The target is the VHS domain of Candida glabrata HSE1, a class E vacuolar protein-sorting machinery protein: ATDGKLRSDNWQYIIGVCDLVKEDPEDASQIVMEMIEKRLGQNDANVMLRSLALVVALAENCGSRLKQQVSSKHFTGILAQLLESGDVHMTVKKEIAKVVKQLSDSFKSDPSLKTMGDLNTRIRRKWPGLL

The starting binder is an antibody Fv: VH: QVQLQQSGPRLVRPSQTLSLTCAISGDSITSSRIAWSWIRQSPSRGLEWLGRTLYRLKWANEYAVSVKSRITVNPDTSRNQFTLQLNSVTPEDTALYYCARILYDPNTVYFDYWGQGTLVTVSS VL: QSALTQPASVSGSPGQSITISCTGTSSDGVDIDDVTWYQQHPDKAPKVLLYYVSKRASGVSSRFSGSKSGNTASLTISGLQAEDQADYHCSSDASDDEEVFGGGTKLTVL

Folding the sequences together gives this model.
């Protein structure tokens, strides 16, 4: 029951965030991404895994400006810092690699979103054990 | 409104360390999506990017391969400034040195603010 | 070798159009989809003209335009004026997130 409510509440939350992003795409997208970035920086594996799932859900549902923020040198640089960190749990690093591949495939038709694909290529070269 | 003010010696002897400081006003060195760089210019090599420091989850530095073994760029958050140290200089390091800001916005990626430049001569 | 190659100099007369090239090499993995162009007058720091190949920075005249073909980006200055006499630099990312500049081009207005 609680799990079912959390899944239903997650979709309501995603819809609400996407509505805010549609109203003010530039500022709302940056605010959402900064909140996700802070959560990724907490180095708590469960928080980081949920934050990665949220990034995917938002990138797939909330419009082109949010996709551009996700596929930016800034955000992909944060993901690379996490992959290079000795303190980040291996389960989180494997999830990052999975998310990067998923988003790279999703973004491949848009040249303005190429940065995620560049990170995917770099992961295959530098961290092949995560694939 | 953003200003980058450079300081440091203009004459350095061979084998010593070149040290320059860039003070930031109108912005914060920890500002999101911003990197702080050193670039030099000489007649023989033109503009040459040397390296950068930036803050994301933690401080990270990137250095040009040509100087990687000799260069350090250090942020100083308490003074809102960053420094260049280039070790073991030779006359080939004589150049006009700039600090510069780059904004990593998805649609805007260029050096938008530059320091005034410091001509550093390496000579005995 | 430099990752971005520019001609050392170009010249033109007032009112003409000139083009400055910036060519990446495939061995360096330089991405010319994000080439930036800077103008530099004597004793001044470079100032951005174009980024992402063809987007004009705020306040830059429409006389400045950019394009690419294959692995070459081009800066075109139309209606050449005396004030356009300056050095012009291209830049882009290299592999491993390094920034690279071309060798620079001195434009002389005759």
């Amino acid at each position: 029951a609680t799990d079912g409510k959390l899944r239903s509440d997650n979709w309501q939350y995603i819809i609400g965030v996407c509505d805010l992003v549609k109203e003010d795409p530039e500022d709302a997208s940056q605010i959402v991404m900064e909140m996700i970035e802070k959560r990724l920086g907490q180095n708590d594996a469960n928080v980081m895994l949920r934050s990665l799932a949220l990034v995917v859900a938002l990138a797939e549902n909330c419009g082109s400006r949010l996709k551009q923020q996700v596929s930016s040198k800034h955000f992909t640089g944060i993901l690379a810092q996490l992959l290079e960190s000795g303190d980040v749990h291996m389960t989180v690093k494997k999830e990052i690699a999975k998310v990067v591949k998923q988003l790279s495939d999703s973004f491949k038709s848009d040249p303005s979103l190429k940065t995620m694909g560049d990170l995917n290529t770099r992961i295959r070269r530098k961290w092949p054990g995560l694939l | 409104q953003v200003q980058l003010q450079q300081s440091g010696p203009r004459l350095v002897r061979p084998s010593q360390t070149l040290s320059l400081t860039c003070a930031i006003s109108g912005d914060s060195i920890t500002s999101s999506r911003i990197a702080w760089s050193w670039i030099r210019q000489s007649p023989s090599r033109g503009l040459e990017w040397l390296g950068r420091t930036l803050y994301r989850l933690k401080w990270a530095n990137e250095y040009a391969v040509s100087v990687k073994s000799r260069i350090t760029v250090n942020p100083d958050t308490s003074r809102n400034q960053f420094t260049l140290q280039l070790n073991s200089v030779t006359p080939e390091d004589t150049a006009l040195y700039y600090c510069a800001r780059i904004l990593y916005d998805p649609n805007t990626v260029y050096f938008d603010y530059w320091g005034q430049g410091t001509l550093v001569t390496v000579s005995s | 070798q430099s990752a971005l190659t520019q001609p050392a100099s170009v010249s033109g007369s007032p009112g003409q159009s000139i083009t400055i090239s910036c060519t990446g090499t495939s061995s360096d993995g330089v991405d010319i989809d994000d080439v930036t162009w800077y103008q530099q007058h004597p004793d001044k720091a470079p100032k951005v003209l174009l980024y992402y190949v063809s987007k004009r920075a705020s306040g830059v005249s429409s006389r400045f335009s950019g394009s690419k073909s294959g692995n070459t980006a081009s800066l075109t200055i139309s209606g050449l004026q005396a004030e356009d006499q300056a050095d012009y630099h291209c830049s882009s990312d290299a592999s491993d997130d390094e920034e690279v500049f071309g060798g620079g081009t001195k434009l002389t207005v005759l």

The site is mostly helical, running from Q30, E34 and E37 across R65, Q68, Q69 and K73 to H74, I78, Q81 and L82. Antibody residues are marked heavy or light, unmarked residues belong to the target, and numbering is sequential along each chain. All structures and outcomes here are computed predictions, and none has been measured.

What happens with heavy Y55->L + heavy Y104->E, where the first tyrosine has no steady target contact and the second rests against K73? Predicted binding is improved, and this variant becomes the running best. Heavy L55 stays off the target and heavy E104 only grazes K73 and H74, while light E99 gains a salt bridge to K73. An acid may suit this lysine's surroundings, but either substitution could be responsible.

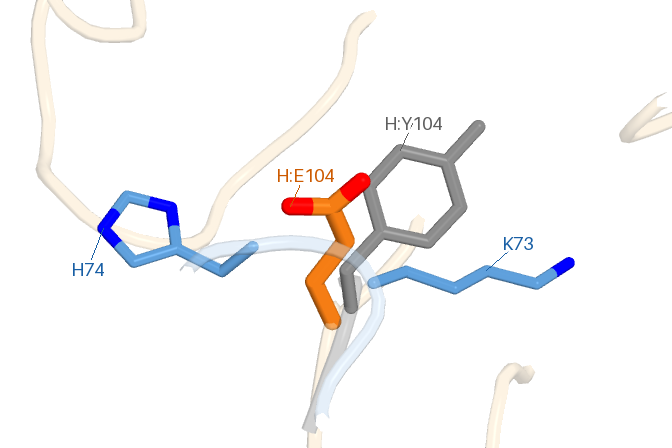
Heavy Y104->E beside K73 and H74, with the old side chain gray, the new one orange and target residues blue. These views use one predicted model apiece and draw its polar contacts as dashes; only those that persist from model to model count as bonds in the text.

Heavy P106 lies against Q68 and S72, and light D93 forms a salt bridge with K73, so what should heavy P106->S + light D93->W do? The pair is predicted to impair binding. Serine keeps both contacts and hydrogen-bonds to the Q68 backbone, while tryptophan leans on K73 without balancing its charge. Losing the acid or proline's rigidity may outweigh the new bond.

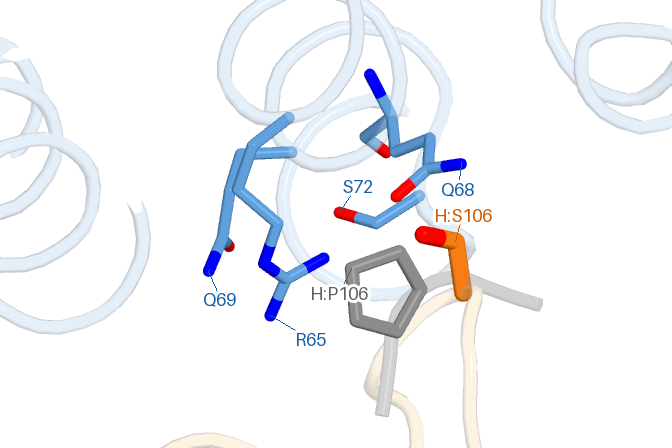
Heavy P106->S with R65, Q68, Q69 and S72.

How does heavy T30->S + heavy V109->E + light A57->P fare, when none of the old residues steadily touches the target? It is predicted to bind better, and all three substitutions carry forward. Heavy E109 now lies against K73 and forms a salt bridge with it, while the other two remain out of contact. That charge pair is the likeliest explanation, though it is not tested alone.

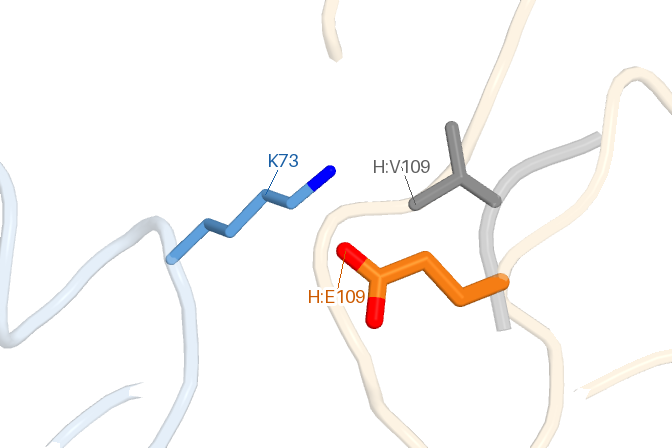
Heavy V109->E with K73.

What about heavy D105->Q + heavy N107->H + light D31->E? Heavy D105 pairs with R65 but sits near the like-charged E26, heavy N107 hydrogen-bonds to Q68, and light D31 pairs with K114 close to the acidic D118. Predicted binding is slightly improved, making this the running best. Heavy Q105 hydrogen-bonds to Q30 and Q69, heavy H107 meets Q68 and bonds to the S112 backbone, and light E31 has no steady contact. New hydrogen bonds and less repulsion may just repay the lost salt bridges.

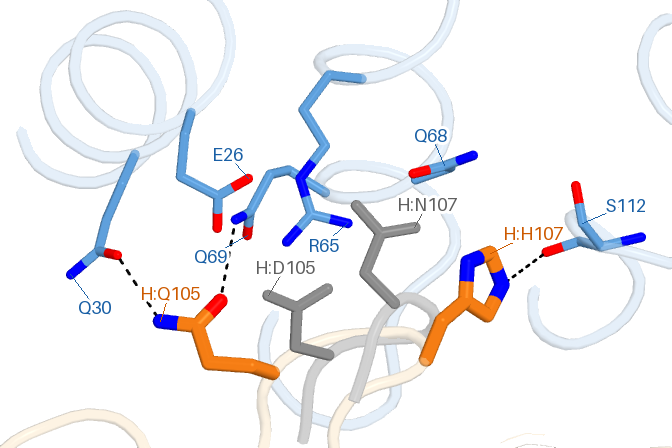
Heavy D105->Q + heavy N107->H among E26, Q30, R65, Q68, Q69 and S112.

Heavy K58 bonds through its backbone to Q81, heavy Q105 holds Q30 and Q69, and heavy P106 now contacts R65, Q68, Q69 and S72. Where does heavy K58->M + heavy Q105->Y + heavy P106->S lead? Predicted binding is greatly reduced. Methionine and tyrosine preserve the hydrogen bonds and add packing, but serine merely brushes R65, and heavy E109 loses its salt bridge. Proline may be holding the heavy CDR3 loop in a useful shape.

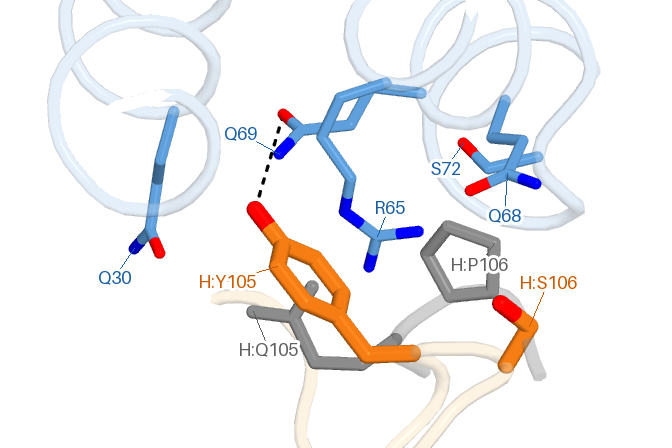
Heavy Q105->Y + heavy P106->S near Q30, R65, Q68, Q69 and S72.

What follows from heavy K58->L + heavy E104->Y + heavy Q105->N, replacing residues that respectively bond to Q81, rest on K73 and H74, and bond to Q30 and Q69? The predicted effect is negative. Leucine and tyrosine retain their predecessors' contacts, but asparagine loses both hydrogen bonds. Being one carbon shorter than glutamine, it probably cannot reach, and the neighbouring loss of charge may also matter.

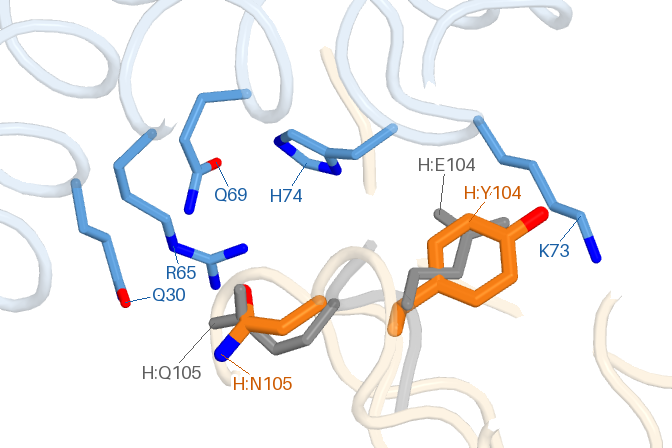
Heavy Q105->N + heavy E104->Y with Q30, R65, Q69, K73 and H74.

Heavy H107 touches Q68 and S112, whereas light D96 has no steady target partner. What would heavy H107->N + light D96->S do? Predicted binding is essentially unchanged, and the running best stays. Asparagine only skims R65 and Q68, serine remains out of contact, and the light A94 backbone gains a bond to K114. The histidine's contacts seem either modest in value or compensated here.

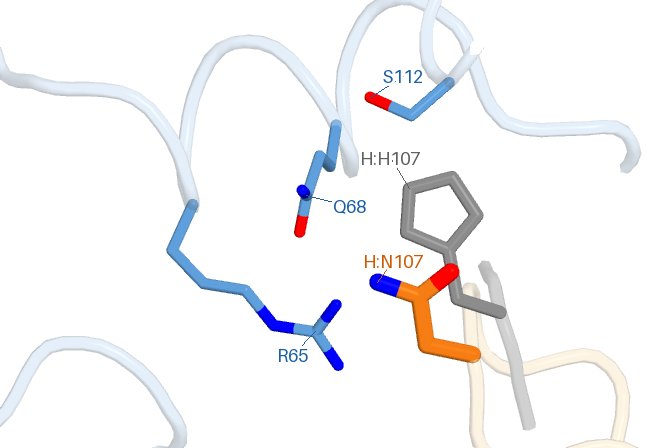
Heavy H107->N beside R65, Q68 and S112.

Which way does heavy L57->H + heavy P106->E + light D93->Q go? The leucine nestles against G41, I78 and L82, the proline against Q68, Q69 and S72, and the aspartate pairs with K73. This variant is predicted to bind far worse. Histidine loses I78, glutamate makes only glancing contacts, and glutamine offers K73 a hydrogen bond in place of a salt bridge. Poorer hydrophobic packing, a looser loop and the missing charge could all contribute.

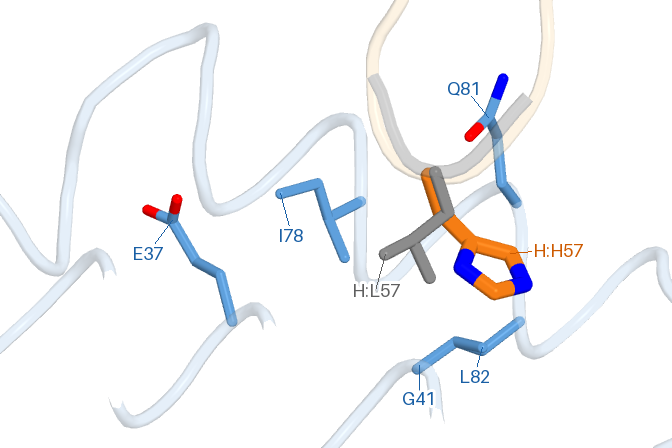
Heavy L57->H among E37, G41, I78, Q81 and L82.

With heavy H107 against Q68 and S112, and heavy E109 paired with K73, what comes of heavy H107->T + heavy E109->D? Predicted binding is reduced. Threonine scarcely reaches R65, and aspartate has no steady contact. Since the histidine was replaced earlier without evident cost, the shorter acid is the stronger suspect: a charge probably needs enough reach to meet its partner.

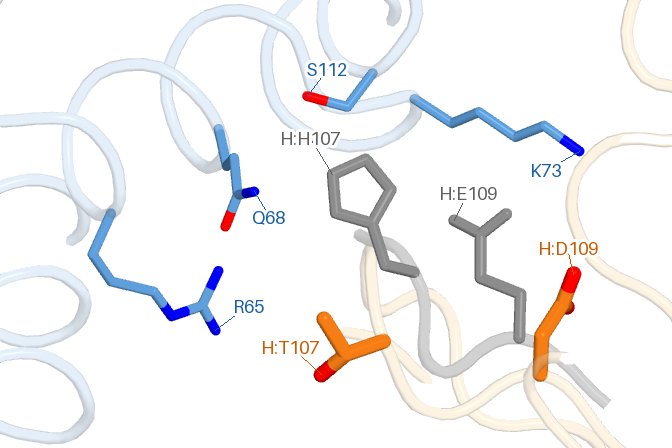
Heavy H107->T + heavy E109->D with R65, Q68, K73 and S112.

Heavy R33 forms salt bridges with E34 and E37, heavy R56 bonds to the K73 backbone while lying along H74, G77 and I78, and light D93 pairs with K73. What is the effect of heavy R33->L + heavy R56->L + light D93->I? It is predicted to impair binding severely. Heavy L33 keeps only H74, heavy L56 still packs but loses the hydrogen bond, and light I93 hardly meets K73. Hydrophobic side chains appear to be poor replacements for these polar interactions.

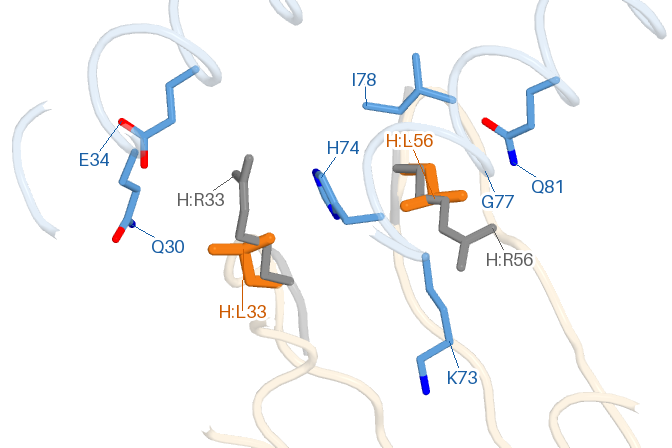
Heavy R56->L + heavy R33->L near Q30, E34, K73, H74, G77, I78 and Q81.

And heavy E104->D + heavy P106->Y + light D93->W, where the old residues respectively touch K73 and H74, sit on the patch around Q68, and pair with K73? The predicted effect is negative. Aspartate keeps its packing, tyrosine hydrogen-bonds to E26, R65 and Q69, and tryptophan rests on K73. However, heavy Q105 loses its bonds to Q30 and Q69, which, with the missing salt bridge, may outweigh tyrosine's gains.

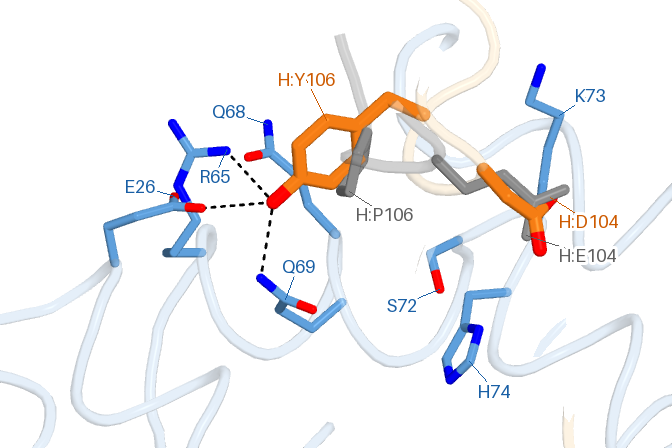
Heavy P106->Y + heavy E104->D with E26, R65, Q68, Q69, S72, K73 and H74.

How does the interface take heavy R33->N + heavy H107->Q, given the arginine's salt bridges to E34 and E37 and the histidine's contacts with Q68 and S112? The variant is predicted to bind worse. Asparagine hydrogen-bonds to H74, and glutamine just grazes the histidine's former partners. Losing the bridges to both acids is the likely cost, even though light E31 gains one to K114.

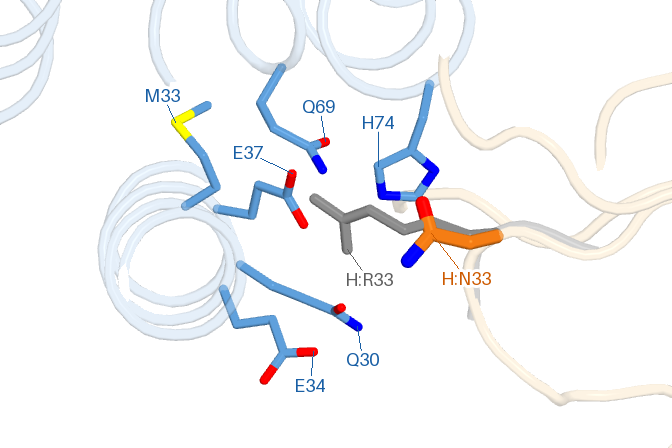
Heavy R33->N among Q30, M33, E34, E37, Q69 and H74.

What should we expect of heavy R56->L + heavy P106->Q + heavy H107->L? The arginine lies along K73, H74, G77 and I78, the proline contacts R65, Q68, Q69 and S72, and the histidine meets Q68 and S112. Predicted binding is reduced. Heavy L56 adds Q81 but loses the K73 backbone bond, heavy Q106 turns to E26 and Q30, and heavy L107 leaves the target. Heavy E109 also loses its salt bridge, suggesting an unfavorable shift of the loop.

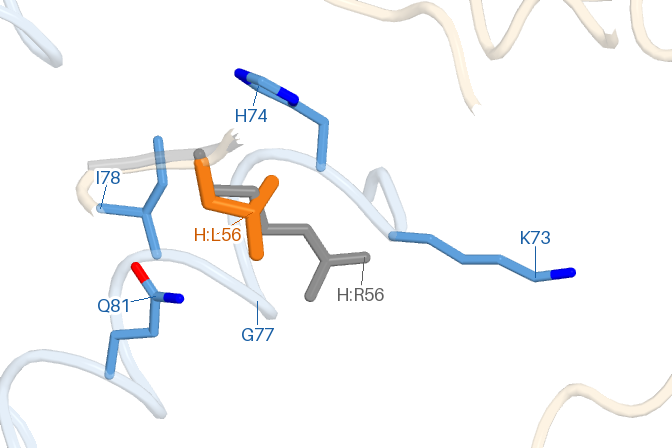
Heavy R56->L beside K73, H74, G77, I78 and Q81.

What does heavy R33->Y + heavy R56->Y + heavy H107->N do at positions that respectively engage E34 and E37, the stretch from K73 to I78, and Q68 and S112? It is predicted to impair binding. Heavy Y33 bonds to Q69, heavy Y56 packs along the helix, and heavy N107 makes only faint contact. The rings apparently cannot make up for the lost salt bridges and the hydrogen bonds that heavy Q105 also gives up.

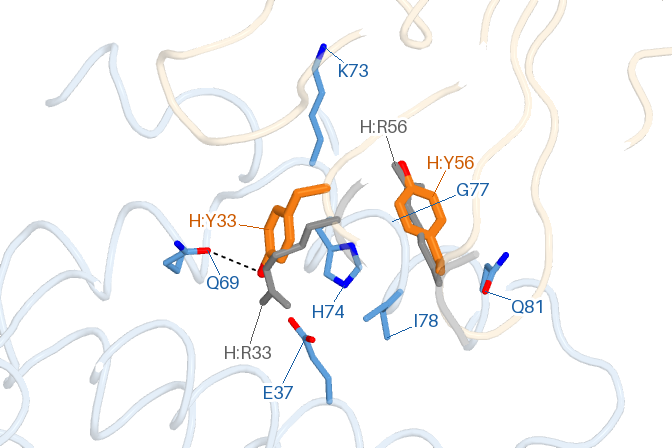
Heavy R56->Y + heavy R33->Y with E37, Q69, K73, H74, G77, I78 and Q81.

Heavy K58 bonds to Q81, heavy E104 rests on K73 and H74, and heavy Q105 bonds to Q30 and Q69, so how does heavy K58->Y + heavy E104->Q + heavy Q105->N compare? Predicted binding is slightly reduced. Tyrosine adds packing and a hydrogen bond at Q81, while both new amides sit at the edge of contact. The gain at Q81 may partly offset their losses.

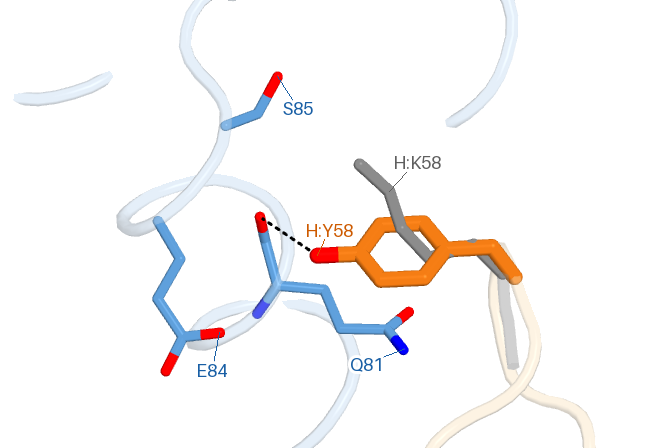
Heavy K58->Y near Q81, E84 and S85.

What results from heavy L55->Y + heavy E104->Y + heavy Q105->T, where the leucine is off the target, the glutamate touches K73 and H74, and the glutamine bonds to Q30 and Q69? The predicted effect is negative. Heavy Y104 touches only K73, and neither heavy Y55 nor heavy T105 makes steady contact. Undoing the first variant's substitutions and removing glutamine's hydrogen bonds may both count.

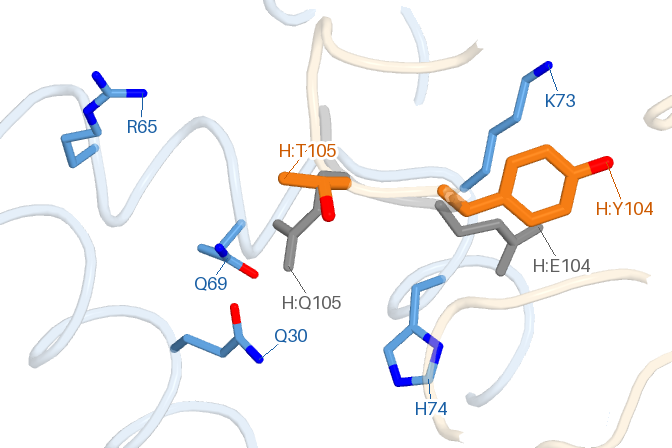
Heavy E104->Y + heavy Q105->T with Q30, R65, Q69, K73 and H74.

The overall best is the fourth variant, predicted to bind far better than the start, with a confidently modelled interface. It carries heavy T30->S + heavy Y55->L + heavy Y104->E + heavy D105->Q + heavy N107->H + heavy V109->E + light D31->E + light A57->P.

Its sequence is: VH: QVQLQQSGPRLVRPSQTLSLTCAISGDSISSSRIAWSWIRQSPSRGLEWLGRTLLRLKWANEYAVSVKSRITVNPDTSRNQFTLQLNSVTPEDTALYYCARILEQPHTEYFDYWGQGTLVTVSS VL: QSALTQPASVSGSPGQSITISCTGTSSDGVEIDDVTWYQQHPDKAPKVLLYYVSKRPSGVSSRFSGSKSGNTASLTISGLQAEDQADYHCSSDASDDEEVFGGGTKLTVL

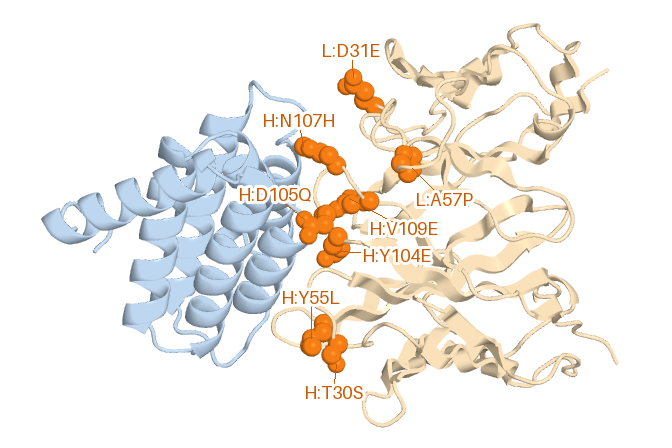
The final complex, with the target pale blue, the binder pale orange and side chains that differ from the start as orange spheres.

So what does this target want? Because substitutions always come in groups, each position's role is an inference. The predictions favor complementary charges: heavy R33 facing E34 and E37, and heavy E109 and light D93 pairing with K73, with heavy E104 alongside. They favor an amide long enough to reach Q30 and Q69 at heavy 105, followed by a rigid proline against Q68, Q69 and S72. Around I78 they favor the hydrophobic heavy L57, together with heavy R56, which both packs and hydrogen-bonds. Heavy 107 looks more tolerant, at least of asparagine.

The predictions disfavor exchanging the salt bridges to E34, E37 and K73 for neutral contacts, shortening the side chains at heavy 105 or 109, and replacing heavy P106, even when the replacement makes new hydrogen bonds.